Client: The target is an NlpC/P60 domain-containing protein from Oceanospirillaceae: MKKRYVCPRVCGVLLTLTVTLSACSNMVSVEQALGPSQAPAQPLTRAGQQQLDDVKATIYRQYRQWQGTGYAYGGIGKNGLDCSGLVYITYRDELGVSMPRTTAQQRFAGSPVRRDQLRAGDLVFFKTSYKSRHVGIYIEDKKFLHVSTSKGVMISRLDDYYWKDRFTQARRVIR

My starting minibinder is: MSKEELIQELFDMMNDLMDKFPDEDLDNYLDPQQNKVYDMSMEEMEAFRKELLKIRAEQEAAQ

Modelled complex:
């Protein structure tokens, strides 16, 4: 008989408050330093928006360089590339960030991101079968760059019938 | 602990369980929870954290 798991509900949990620290911003906006946050969904600063535009352009450039490169388990080159390998080389070569090599390790990178708050550079993870997980790099407009096992390096959409129900989590590495 | 920090911990715990303990029923339970964590209250997240610790203890005892 298969084991069943049920998510418990409990009342009366002690509330613990922690102050979040911003470690990446230097002198991005003086306006933000003077007062409390005014809205839950604050727009990015000018510098932050420019960074996201640069990351987006970088990912499209990566696509143009690598599109159609075939899938090969463990690959990081033009003779073959796997899904986490594309993440690895893109972050290393274009973004200057050392990423773990495997999909399993990459699922621990950065911080969790809600699906409706994705931005350029976020890692998107999928379950393609019981023991197969897949990773891509979010661009914009529900599009992500990845390595298809059948089609090689390509852009796909999160709302495609195949991908929409396979999404499991997202991770933000670029702050 | 902030809400964001607890969410981080829950994702890390779920990832660790699925990576260390190959179990189809566990994966089928945990994968949908990943999308639901963001809608949990602090109380619900703490209860889920305790459930994940219990699952880990059970999986470790079965090894």
């Amino acid at each position: 008989m298969k084991k069943r798991y049920v998510c418990p509900r409990v009342c009366g949990v002690l509330l613990t408050l922690t102050v979040t620290l911003s470690a990446c911003s230097n002198m991005v906006s003086v306006e933000q330093a003077l007062g409390p946050s005014q809205a839950p969904a604050q727009p990015l600063t000018r510098a932050g928006q420019q960074q996201l535009d640069d990351v987006k352009a970088t990912i499209y450039r990566q696509y143009r360089q690598w599109q159609g490169t075939g899938y090969a388990y463990g690959g990081i080159g033009k003779n073959g590339l796997d899904c986490s390998g594309l993440v690895y080389i893109t972050y290393r070569d274009e973004l200057g960030v050392s990423m773990p090599r495997t999909t399993a390790q990459q699922r621990f990178a950065g911080s969790p991101v809600r699906r409706d708050q994705l931005r350029a550079g976020d890692l998107v993870f999928f379950k393609t079968s019981y023991k197969s997980r897949h990773v891509g790099i979010y661009i914009e407009d529900k599009k992500f760059l990845h390595v298809s096992t059948s089609k090689g390096v390509m852009i796909s959409r999160l709302d495609d019938y195949y991908w929409k129900d396979r999404f499991t989590q997202a991770r933000r590495v670029i702050r | 602990m902030s809400k964001e920090e607890l969410i981080q911990e829950l994702f890390d715990m779920m990832n660790d369980l699925m990576d260390k303990f190959p179990d189809e029923d566990l994966d089928n339970y945990l994968d949908p929870q990943q999308n639901k964590v963001y809608d949990m209250s602090m109380e619900e997240m703490e209860a889920f954290r305790k459930e994940l610790l219990k699952i880990r203890a059970e999986q470790e005892a079965a090894q």

Consultant: All the structures and binding effects I describe are computed, not measured.

Client: Are N15L and F48Y expected to be affinity-enhancing or affinity-reducing?

Consultant: Expected to be reducing, with no reliable placement of the binder. Its N15, in helix 1, hydrogen-bonds to target R107 and Q169, which leucine's side chain cannot do. F48 has no lasting contact to lose, though its change may also matter.

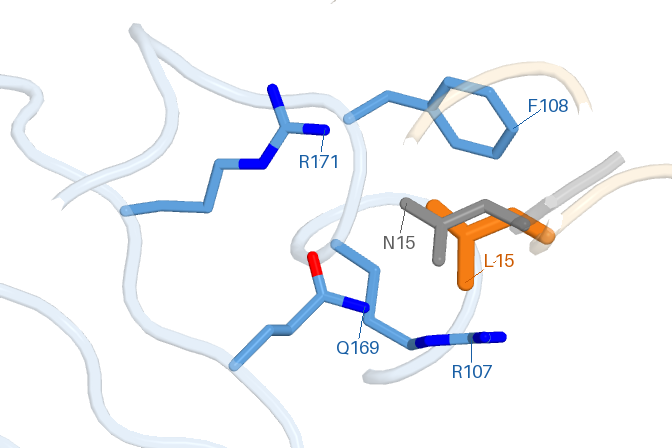
N15L overlaid on the earlier pose near R107, F108 and Q169, with the old side chain gray, the new orange and target residues blue. Here and below, any dashes link polar atoms that lie close in one sampled model; the discussion ignores those that don't recur across predictions.

Client: Verdict on D25E with A47E?

Consultant: Predicted neutral. The longer acid at 25, in helix 2, loses a hydrogen bond to the backbone of target K3, apparently a dispensable one. Position 47 stays off the interface.

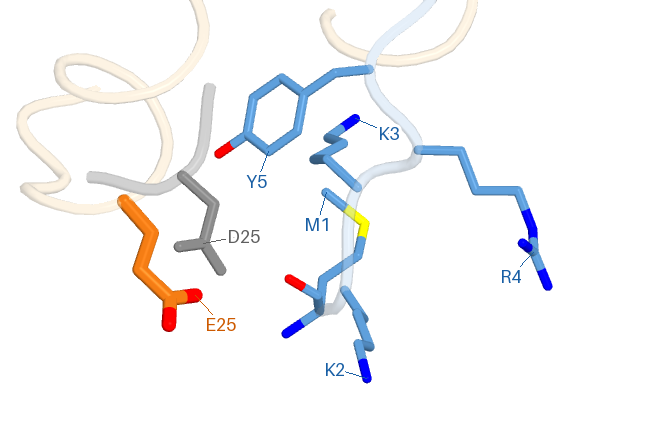
D25E beside target K2, K3 and Y5.

Client: Is I7V with D25G something I'd regret ordering, binding-wise?

Consultant: Not really; predicted binding is about unchanged. Valine, like isoleucine, only grazes target P112. Glycine gives up target K3 and the binder shifts, at little apparent cost.

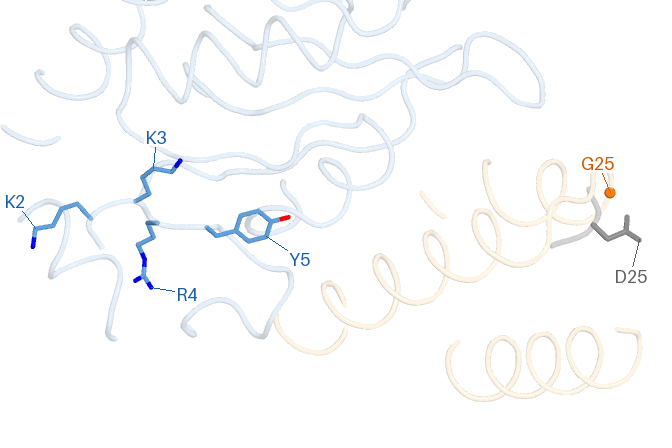
D25G beside target K3 and Y5.

Client: Are Q8N and Y38F expected to enhance or reduce affinity?

Consultant: Expected to enhance it greatly, so both enter the baseline. The shorter N8 eases away from target P112. In helix 2, F38 loses tyrosine's hydrogen bond to the target's V113 backbone, but nestles against P112, V113 and R114 and bonds to R114 through its own backbone. A plain ring may suit this patch better, though neither change appears alone.

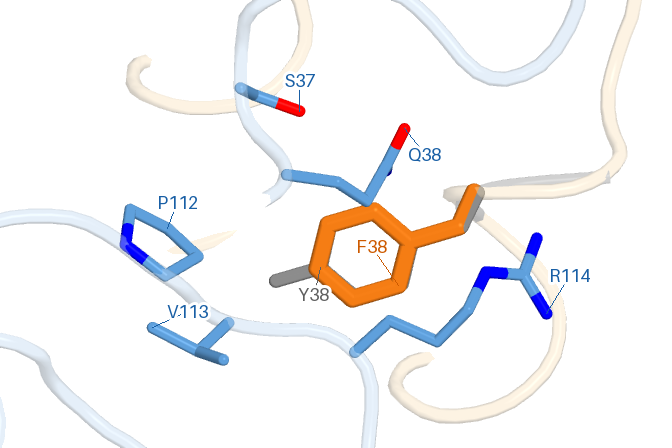
Y38F near target P112, V113 and R114, with the old binder overlaid on the new pose.

Client: Verdict on F11Y with D31M?

Consultant: Strongly detrimental, by prediction. Y11 keeps phenylalanine's contacts with target P112 and Q169. Uncharged M31 forfeits salt bridges to target K127 and R133, a plausible cause, and binder N15 loosens its hold on target R107.

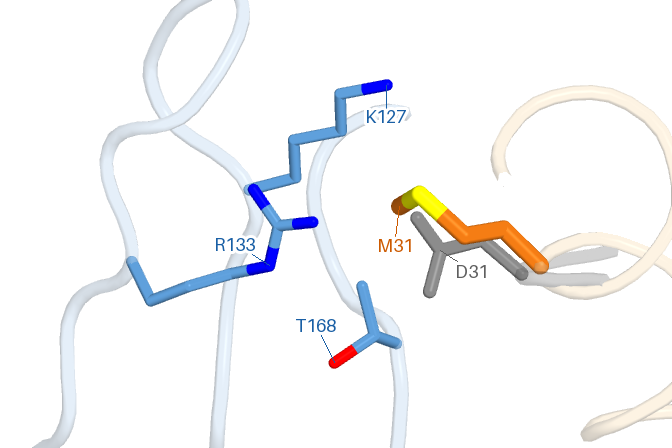
D31M among target K127, R133 and T168.

Client: Would I regret ordering N15Y with F38M?

Consultant: Probably; predicted binding gets much worse, and no dependable pose emerges. Tyrosine may be too bulky for asparagine's polar site by target R107, while methionine removes the flat ring against target P112. Either could be responsible.

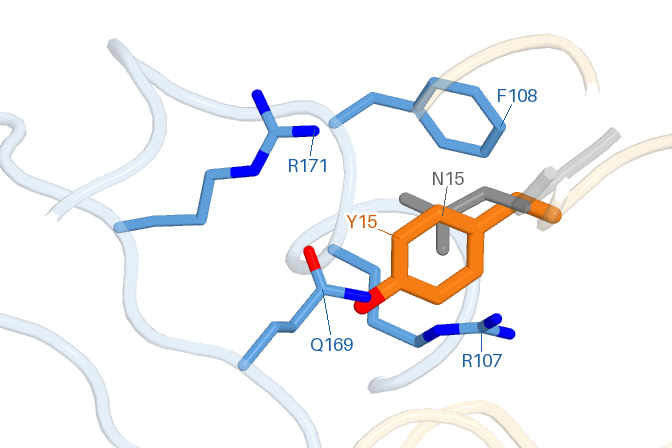
N15Y overlaid on the earlier pose near target R107, F108 and Q169.

Client: Are N15H and E24Q expected to raise or lower affinity?

Consultant: Expected to lower it sharply, leaving the pose uncertain. Binder E24 bonds to target Y130 through its backbone, which glutamine retains, so I suspect histidine. Although polar, it may not reproduce asparagine's hydrogen-bond geometry.

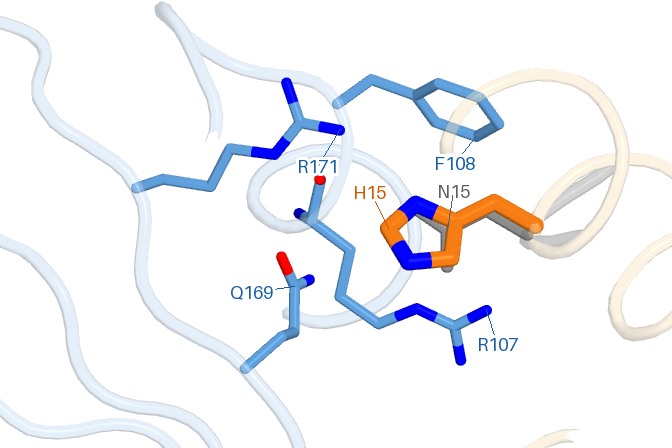
N15H near target R107, F108 and Q169.

Client: Verdict on E24A with Q59K?

Consultant: Neutral in the model. A24 still rests against target Y130, without the backbone hydrogen bond. K59, in helix 3, loses glutamine's bond to target Y5. Neither bond seems essential.

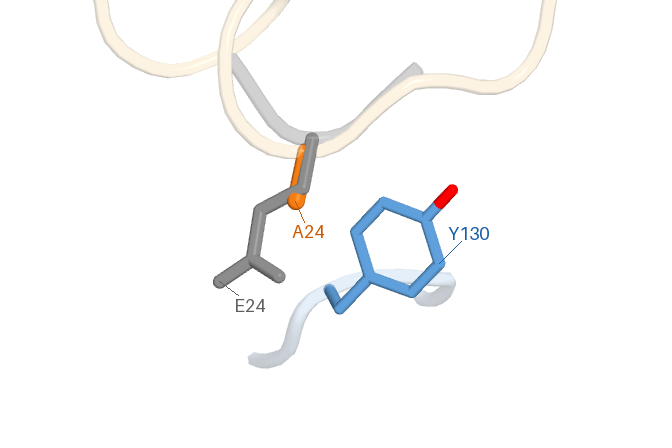
E24A beside target Y130.

Client: Is Q34M with F38L an order I'd regret?

Consultant: Probably; predicted binding falls steeply, with no trustworthy pose. Methionine replaces an amide lying against target Q169, and leucine replaces the ring at 38. Greasiness alone may not suffice there, but the effects can't be separated.

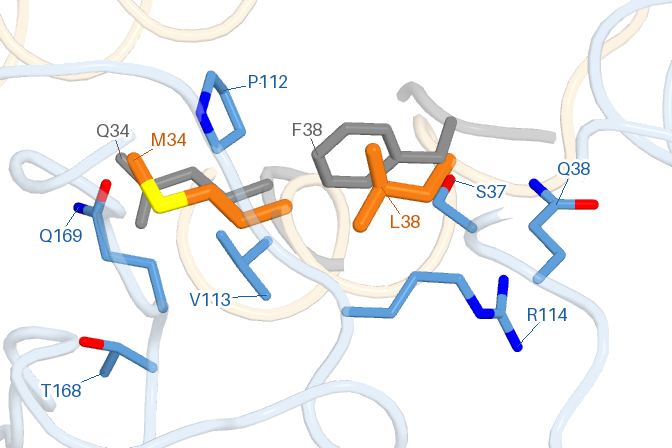
F38L and Q34M near target P112, V113, R114 and Q169.

Client: Are E4D and F11Y expected to be enhancing or reducing?

Consultant: Expected to be reducing. D4 loses a faint touch on target S37, and binder D27 loses its salt bridge to target K127. Y11 keeps the same neighbours, yet both variants carrying it fare worse. Its hydroxyl may be unwelcome, though its contacts don't show why.

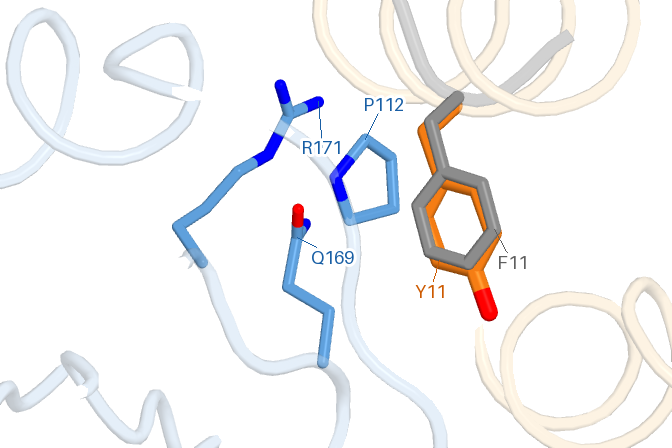
F11Y among target P112, Q169 and R171.

Client: Verdict on E4A with F38E?

Consultant: Predicted to be severely detrimental, with no settled pose. E4 only brushes target S37, so the likelier cause is trading the ring at 38 for a charge against nonpolar target P112 and V113, even with R114 nearby.

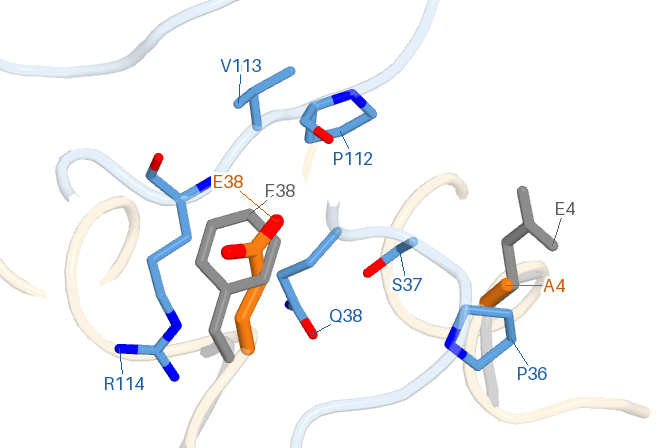
F38E and E4A overlaid on the earlier pose near target S37, P112, V113 and R114.

Client: Would I regret N28S with E51W?

Consultant: Not really; modelled binding stays about level. Position 28 still skims target K127. In helix 3, W51 trades contact with target P8 for Y5, V6 and C7, bonding to V6's backbone, while binder Y29 loses C7. The added contact brings no clear gain.

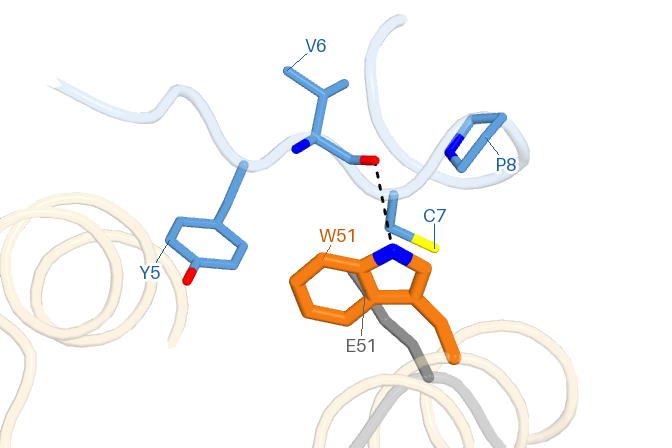
E51W along target Y5, V6, C7 and P8.

Client: Are D16E and E51Y expected to strengthen or weaken binding?

Consultant: Expected to strengthen it, and both join the baseline. The longer E16, in helix 1, leans on target F108, which aspartate hardly reaches. Y51 keeps target P8, adds V6 and C7, and bonds to V6's backbone. Its ring plausibly suits that nonpolar loop, but the pose shifts and either change could drive the gain.

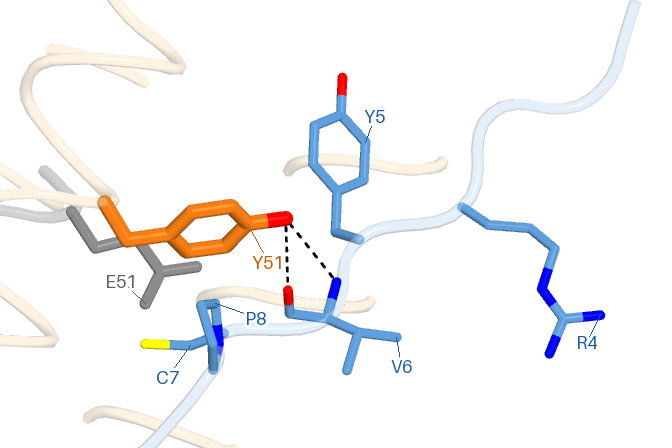
E51Y along target V6, C7 and P8.

Client: Verdict on E24Q with A47G?

Consultant: Computed as neutral. Q24 stays against target Y130 and restores a backbone bond this baseline lacks, while G47 drops a marginal touch on target C7. The charge at 24 looks unnecessary, which strengthens my earlier suspicion of N15H.

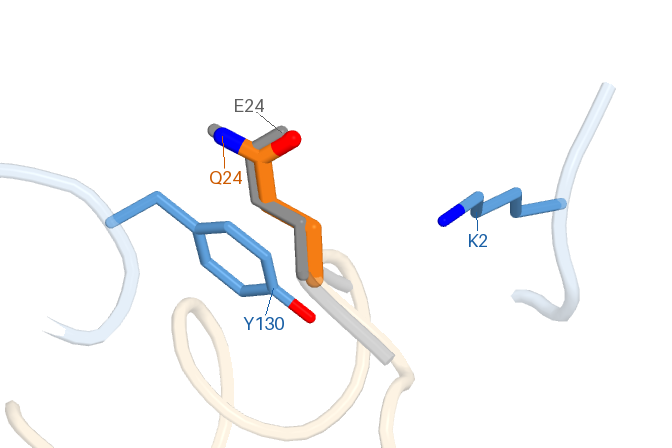
E24Q near target K2 and Y130.

Client: Is F11Q with D39E something I'd regret?

Consultant: Not really; predicted binding holds about steady. In a shifted pose, Q11 keeps target P112 and exchanges Q169 for a hydrogen bond to R171, so the ring seems optional. E39 preserves the salt bridge to target R114.

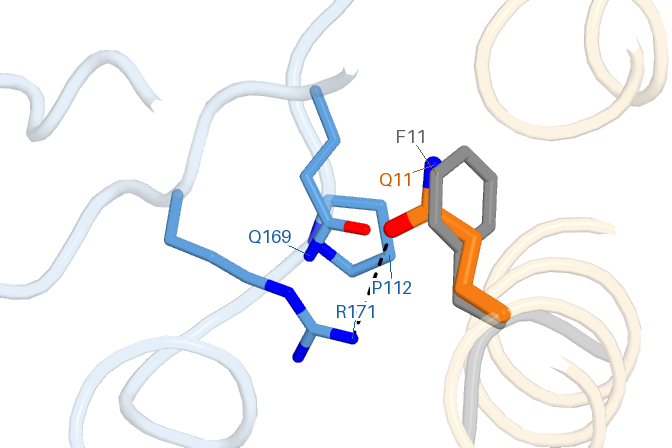
F11Q among target P112, Q169 and R171.

Client: Are D25W and D39Y expected to enhance or reduce affinity?

Consultant: Expected to reduce it greatly. Y39 touches target R114 but cannot form the salt bridge. W25 loses target K3 and Y5, and binder D23 and L26 also leave Y5 as the pose moves. Earlier variants tolerate losing K3, so I suspect the lost charge pair or the wider disruption.

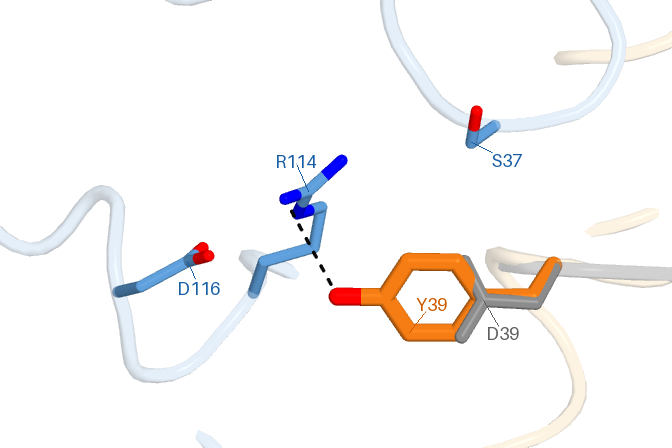
D39Y near target S37, R114 and D116, with the old binder overlaid on the new pose.

Client: Verdict on D23Y with D25P?

Consultant: Heavily detrimental, as modelled. D23, in the loop before helix 2, forms a salt bridge with target K3 and a hydrogen bond with Y5; tyrosine keeps only the backbone bond to target Y130. P25 loses K3 and Y5 too, and may constrain the backbone. The binder shifts, and its Y51 loses the bond to target V6.

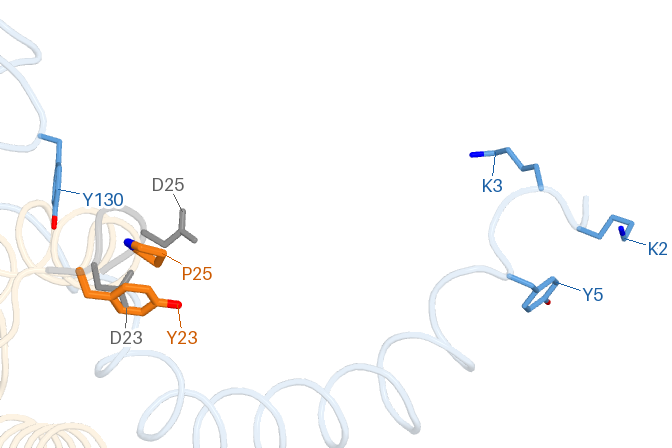
D23Y and D25P near target K3, Y5 and Y130.

Client: Would I regret ordering F11T with N35Q?

Consultant: No, predicted binding improves, and both pass into the baseline. The pose shifts, with T11 keeping target P112 and bonding to R171. In helix 2, N35 contacts just target F167, whereas the longer Q35 also lies against R114 and R115 and bonds to the V113 and R115 backbones. Q11 makes an R171 bond without a clear gain, so Q35 may matter more, though that is inference.

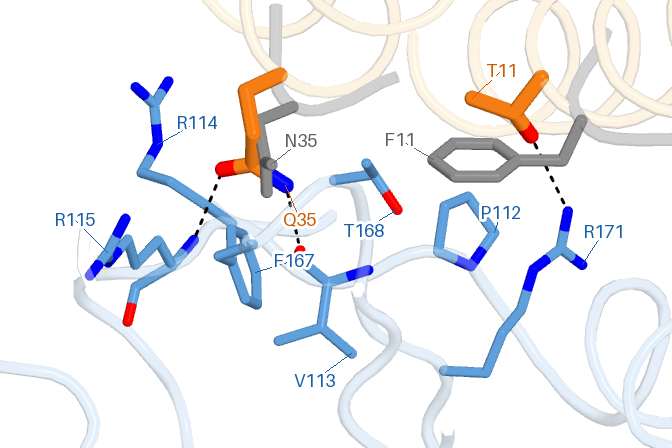
N35Q and F11T near target P112, V113, R115, F167 and R171.

Client: Are E4D and N28I expected to be affinity-enhancing or affinity-reducing?

Consultant: Expected to be neither. In this baseline, E4 hydrogen-bonds to target S37 and N28 to target K127. Shorter aspartate and nonpolar isoleucine lose those bonds, which appear expendable.

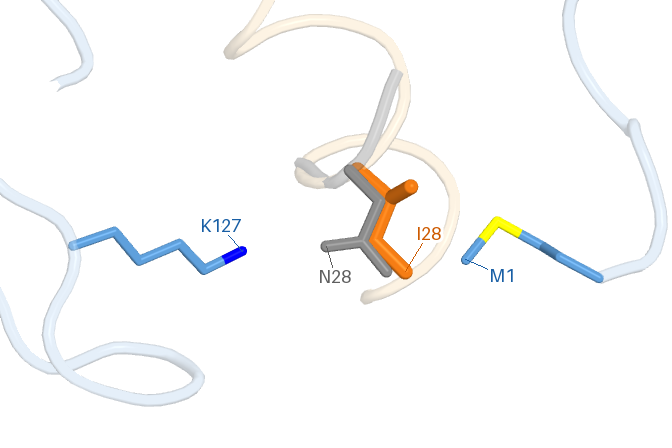
N28I near target M1 and K127.

Client: Which design comes out best overall?

Consultant: The one carrying Q8N, F11T, D16E, N35Q, Y38F and E51Y. It has a confidently modelled interface and is predicted to bind far better than the start: MSKEELINELTDMMNELMDKFPDEDLDNYLDPQQQKVFDMSMEEMEAFRKYLLKIRAEQEAAQ

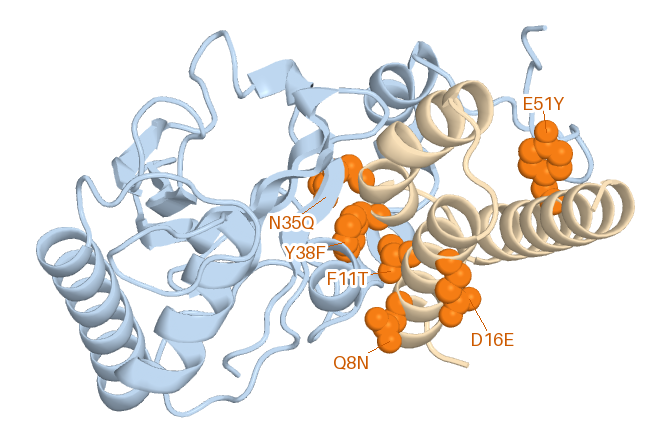
The final complex, target pale blue and binder pale orange, with side chains that differ from the start as orange spheres.

Client: So what does this target want from a binder?

Consultant: The predictions favor asparagine at binder position 15, bonding to target R107 and Q169, and phenylalanine at 38, against target P112, V113 and R114. They favor acids facing the target's basic residues, notably 31 with K127 and R133, and 39 with R114, along with aspartate at 23 beside target Y5.

The best design also uses glutamine at 35 to reach the target's backbone, tyrosine at 51 along its V6 to P8 loop, glutamate at 16 against its F108, and small polar threonine at 11 by its R171. Binder positions 4, 24, 28, 47 and 59 look forgiving.

Because the changes come in pairs, individual credit and blame stay uncertain. Still, the predictions argue against replacing N15 or F38, putting tyrosine at 11, removing the acids at 23, 31 or 39, and placing tryptophan or proline at 25.